Tuning a nanobody against a Methanobacteriaceae protein

The target is a predicted transcriptional regulator from Methanobacteriaceae, possibly just one domain of it.

Target sequence: MKSECACPIDKAVVLFNKKWTIQLIRDMFFGKKQFKEFQEDKPDLSNKVLSQRLKELENNGLVEKKVLNTTPISSEYHLTEYGKKLNRVIYELAVFILDESDFVEYKDEEVKNQIKNNFKQALNI

Starting nanobody: EVQLVESGGGLVQTGGSLRLSCTASGSISSFIYMGWYRQVPGTQYELVAGITSGGRTYYEDSVKGRFTISRDNAKNTLYLQMNSLKPEDTGMYYCAGIDRRNSGFSWGQGTQVTVSS

All structures and binding effects below were computed rather than measured, so however plausible, they remain predictions.

The first variant combined Y33L in the nanobody's CDR1 with F105G in CDR3 (numbering is sequential along each chain). The starting design could not be placed reliably on the target, so the old residues had no known partners. Predicted affinity was about the same, and the starting design remained the reference, the best so far. Leu33 lay against target Glu105, while Gly105 made no lasting contact.

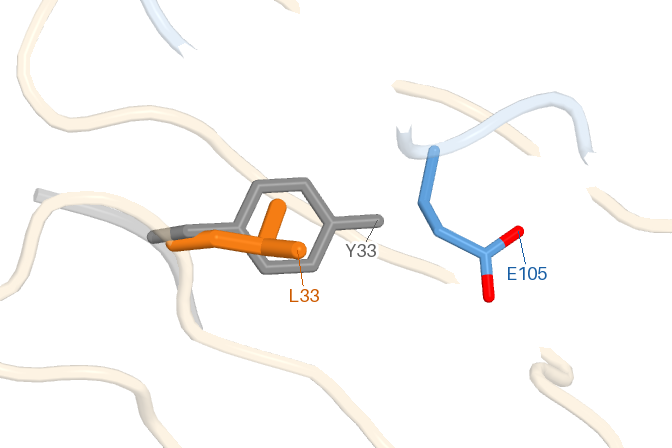
Y33L by target Glu105, with the old binder overlaid on the new pose, the old side chain gray, the new one orange and the target residue blue. Here and below, any dashes link polar atoms that lie close in one sampled model; the text goes by what most predictions agree on, which may be fewer bonds.

Next came S103W and F105R, at CDR3 positions without established contacts. The predicted effect was negative. Adding a bulky indole and a positive charge produced no dependable pose, so contacts could not explain the loss.

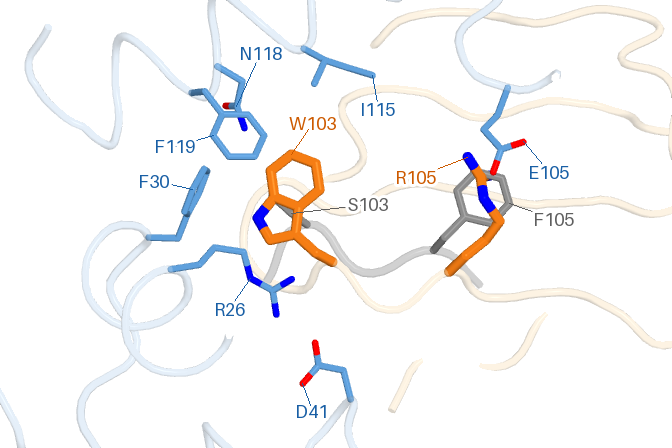
S103W and F105R, with the old binder overlaid on the new pose, among target residues including Phe30, Glu105 and Ile115.

I32W and T52R put larger side chains into CDR1 and CDR2, again where the old partners were unknown. Computed binding went down. Placement stayed uncertain, and neither swap could be singled out.

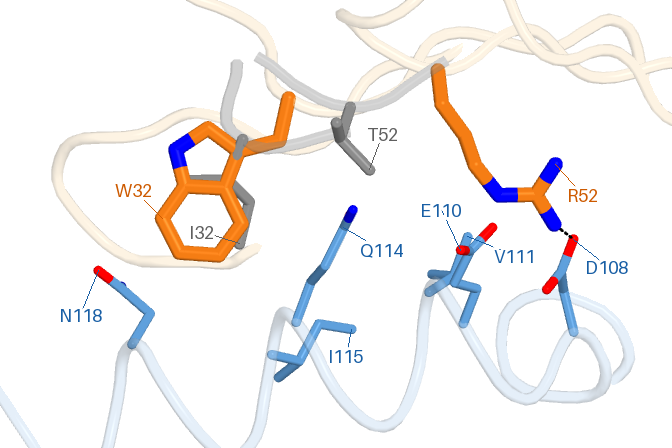
I32W and T52R with target residues including Asp108, Glu110, Val111 and Gln114.

Y58E with S103Y traded a CDR2 ring for an acid and added a ring to CDR3 of the still unplaced reference. Predicted affinity was lower, and no clear binding mode emerged.

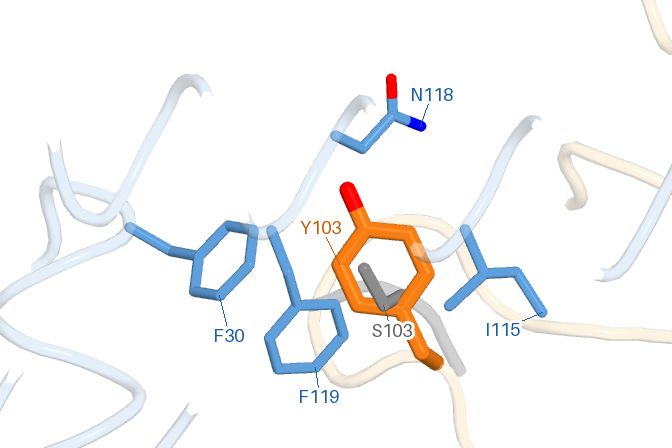
S103Y with target Phe30, Ile115, Asn118 and Phe119.

D99N and S103D moved a negative charge between two CDR3 positions with no known partners. This was expected to hurt. Net charge was unchanged, and the pose was too uncertain to suggest a cause.

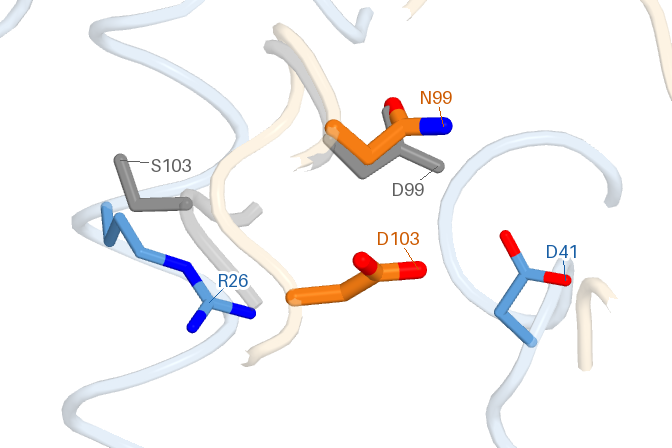
D99N and S103D with target Arg26 and Asp41, the old binder overlaid on the new pose.

In the same unplaced loop, I98L shifted a side-chain branch and R100Y replaced a charge with a ring. Computed binding fell, again without a trustworthy interface to inspect.

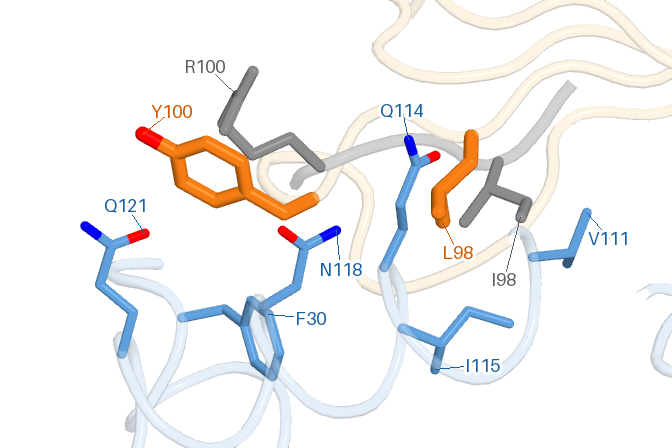
I98L and R100Y with target residues including Gln114, Ile115 and Asn118.

I32V trimmed a CDR1 side chain while R101I made a CDR3 position hydrophobic, neither having defined contacts beforehand. The pair had a negative predicted effect, and the nanobody's position remained unresolved.

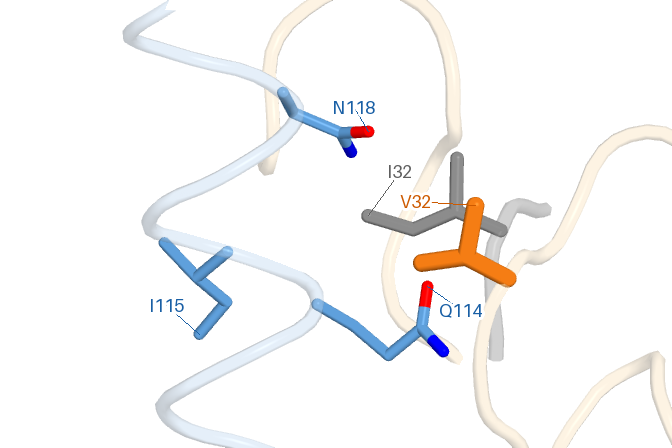
I32V with target Gln114, Ile115 and Asn118.

T52R returned alongside N102F, replacing two small polar residues of unknown role with large ones. Predicted affinity came out lower. There was no reliable pose to show why.

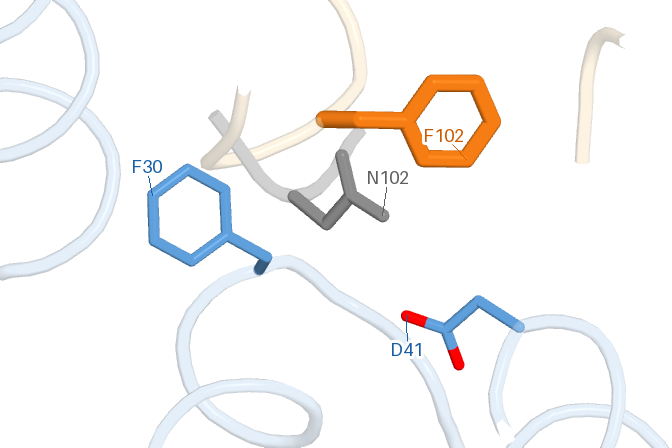
N102F with target Phe30 and Asp41.

R101V and N102T placed short, beta-branched residues side by side in CDR3, where the old ones had no assignable contacts. Computed binding went up sharply, and this variant became the reference. The nanobody now had a defined pose: Val101 made a backbone hydrogen bond to target Asn118, and Thr102 grazed target Phe30 and Asn118. Beta-branching restricts the backbone, so the pair may have favored a loop shape suited to that helix. Isoleucine is also beta-branched, however, and R101I had brought no gain alongside I32V, so the credit belongs to the combination.

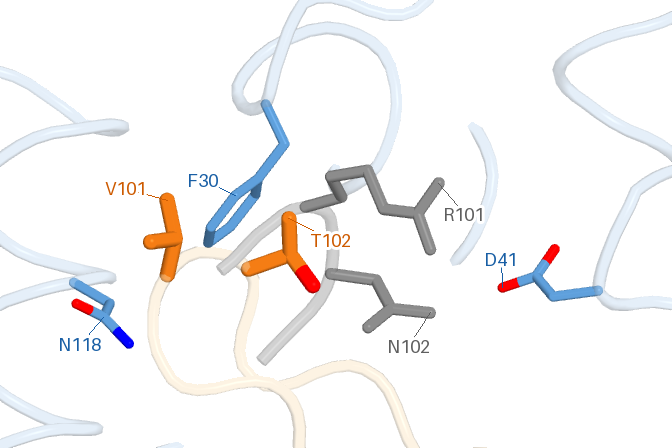
R101V and N102T with target Phe30, Asp41 and Asn118.

On that background came R56S and V101S. Arg56 in CDR2 had formed salt bridges with target Asp108 and Glu110, and Val101 had its backbone bond to target Asn118. The predicted effect was strongly negative. Ser56 had no stable partner, Ser101 only brushed target Phe30, and the pose shifted. Binder Tyr33 and Tyr37 lost target Glu105, and binder Ile32 moved from target Val111 to Asn118. New contacts, including a hydrogen bond from binder Gln44 to target Lys107, apparently could not replace two anchors removed together.

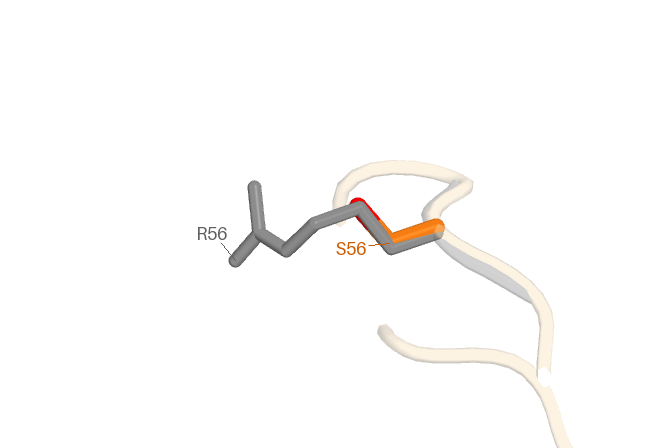
R56S, with the old binder overlaid on the new pose and no target residue near enough to draw.

G54S and G104M gave side chains to two glycines. Gly54 had been in faint contact with target Glu110, while Gly104 had no steady partner. Predicted affinity was higher, and both swaps entered the reference. Ser54 hydrogen-bonded to target Glu110, and Met104 rested against target Arg26. A hydroxyl suits a carboxylate, and flexible methionine can lie along an arginine's hydrocarbon stem, so either or both could have contributed.

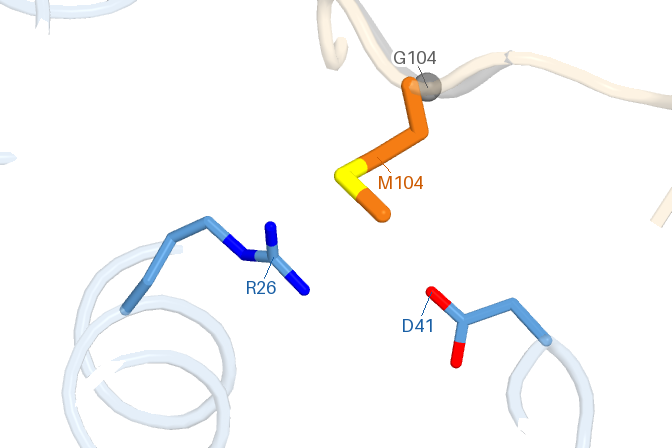
G104M with target Arg26 and Asp41.

The next variant carried R100L and V101L. Arg100 had leaned on target Gln114, and both residues had made backbone hydrogen bonds to target Asn118. Computed binding went down. The leucines kept all of those interactions, so the contacts did not explain the drop. Altered loop preferences are one possibility.

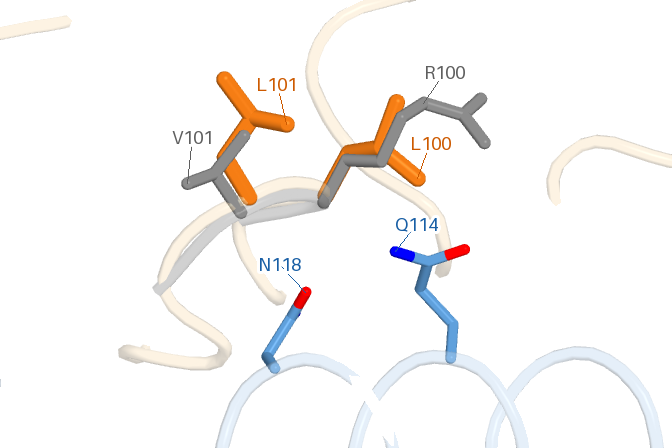
R100L and V101L with target Gln114 and Asn118.

I32F and F105A added a ring to CDR1 and took one from CDR3. Ile32 had sat against target Val111 and Gln114, and binder Phe105 against target Glu105. The swaps were expected to hurt badly. Phe32 kept its partners and also reached target Ile115, but Ala105 made no lasting contact. Binder Tyr33 lost target Glu105 as well, and binder Tyr37 exchanged its hydrogen bond to that glutamate for packing with target Val104 and Glu105. The ring at binder position 105 may have supported this cluster, though the larger Phe32 could also have disturbed it.

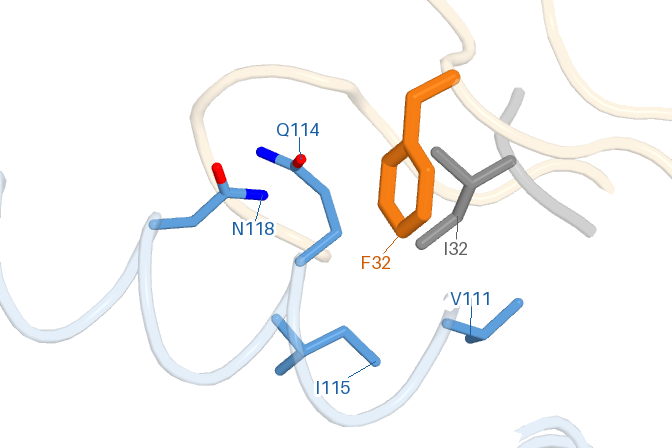
I32F with target Val111, Gln114, Ile115 and Asn118.

Y33F and F105Y removed a hydroxyl from one ring and added it to another. Tyr33 had contacted target Glu105 and Val111, and Phe105 had rested on the same glutamate. The predicted effect was positive, making this the new reference. Phe33 kept both partners, suggesting that its hydroxyl had been dispensable. Binder Tyr105 now hydrogen-bonded to target Glu105 and Tyr106, a plausible source of the gain, although the swaps were not tested separately.

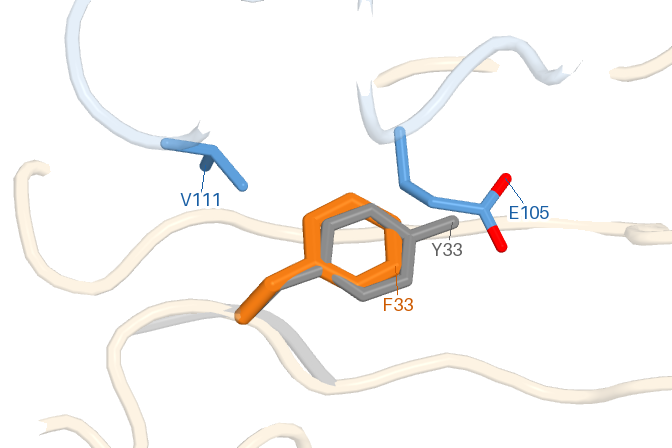
Y33F with target Glu105 and Val111.

S103E was then paired with Y105H. Ser103 had nestled against target Ile115 and hydrogen-bonded to Asn118, while binder Tyr105 had bonded to target Glu105 and Tyr106. Predicted affinity was much lower. Glu103 touched target Phe30, Ile115, Asn118 and Phe119 but lacked the hydrogen bond, and His105 only skimmed target Asp41 and Tyr106. Binder Met104 also left target Arg26, and binder Ile98 moved from target Glu105 to Ile115. A carboxylate is probably costly in such hydrophobic surroundings, and histidine may be too short to reproduce tyrosine's bonds.

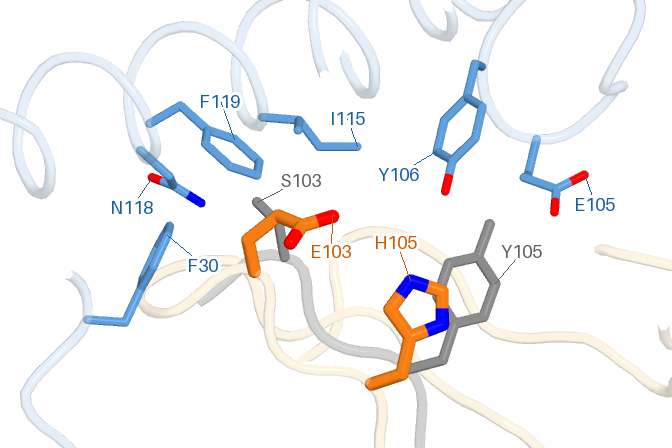
S103E and Y105H with target residues including Phe30, Glu105, Tyr106 and Ile115.

I32T and Y105N introduced smaller polar residues. Ile32 had lain against target Glu110, Val111 and Gln114, and binder Tyr105 had its bonds to target Glu105 and Tyr106. Computed binding dropped steeply. Thr32 kept only glancing contact with target Val111 and Gln114, and Asn105 with target Asp41. Binder Ile98 again traded target Glu105 for Ile115, while binder Met104 gained target Phe30. Both replacements could form hydrogen bonds in principle, but likely lacked the reach and packing surface of the originals.

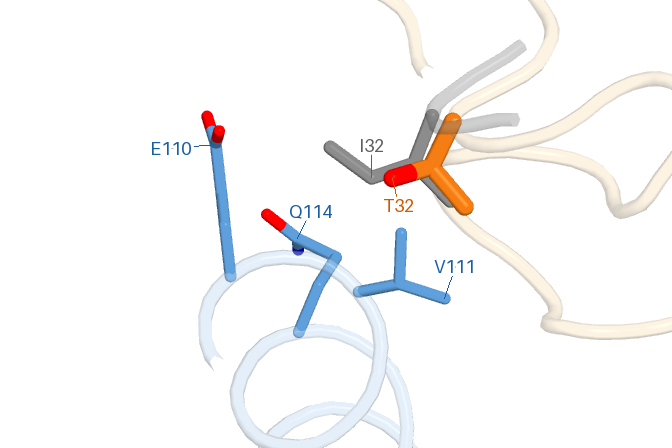
I32T with target Glu110, Val111 and Gln114.

S54T and T102I each added a little bulk. Ser54 had hydrogen-bonded to target Glu110, and Thr102 had lightly touched target Phe30 and Asn118. The pair was expected to hurt. Ile102 pressed more fully against target Phe30, but Thr54 lost the hydrogen bond and binder Ile32 lost target Gln114. Threonine's extra methyl may have misdirected the hydroxyl at position 54, and any benefit from the new hydrophobic contact seemed insufficient.

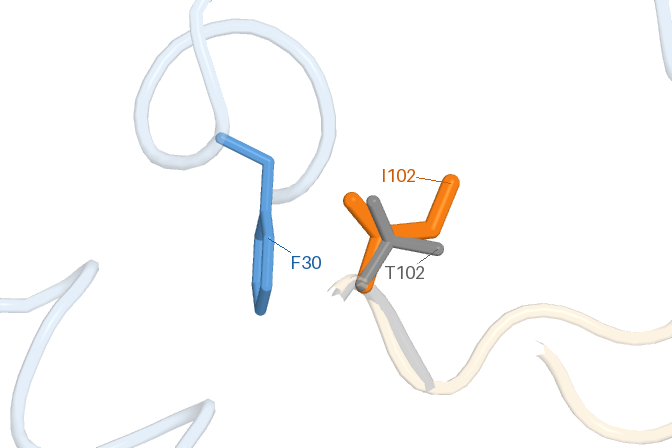
T102I with target Phe30.

I32T was also combined with R56L. Ile32 had packed with target Glu110, Val111 and Gln114, and Arg56 had paired with target Asp108 and Glu110. The predicted effect was large and negative. The nanobody could no longer be placed reliably. Leucine cannot form salt bridges and threonine offers less nonpolar surface, so the swaps probably weakened neighboring holds on the same stretch of target.

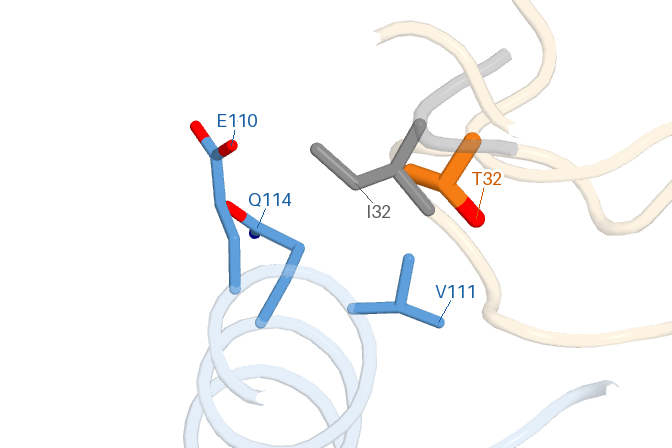
I32T shown with target Glu110, Val111 and Gln114.

The best design overall was the variant that added Y33F and F105Y to the retained R101V, N102T, G54S and G104M. Its predicted affinity was far higher than the starting design's, and its interface was modelled with confidence.

Its sequence: EVQLVESGGGLVQTGGSLRLSCTASGSISSFIFMGWYRQVPGTQYELVAGITSSGRTYYEDSVKGRFTISRDNAKNTLYLQMNSLKPEDTGMYYCAGIDRVTSMYSWGQGTQVTVSS

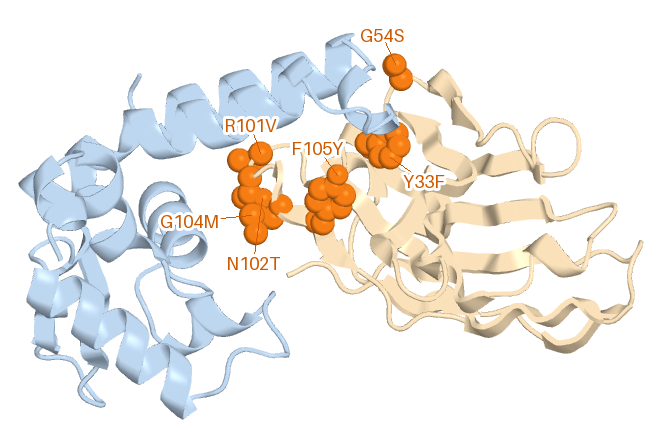
The whole complex, with the target pale blue, the binder pale orange and side chains that differ from the start as orange spheres.

The predictions favor a binder that meets target Asp108 and Glu110 with a positive charge and hydroxyls: Arg56 for salt bridges, Ser54 and Tyr58 for hydrogen bonds, and Thr52 packed alongside. Around target Glu105 they favor aromatic residues, with binder Phe33 for packing and Tyr37 and Tyr105 for hydrogen bonds, supported by Ile98. Binder Leu47 covers target Val104, and a medium-sized hydrophobe, binder Ile32, suits target Val111 and Gln114.

In CDR3, the predictions favor backbone bonds from Arg100 and Val101 to target Asn118, a compact Thr102, a small, neutral Ser103 beside target Ile115 and Asn118, and Met104 against target Arg26. They argue against removing the charge at binder position 56, shortening Tyr105, resizing Ile32, or putting bulk or an acid at 103. Since every variant carried two swaps, these preferences are inferred from pairs. Repeatedly, though, variants that gained packing while giving up hydrogen bonds or salt bridges had lower predicted affinity.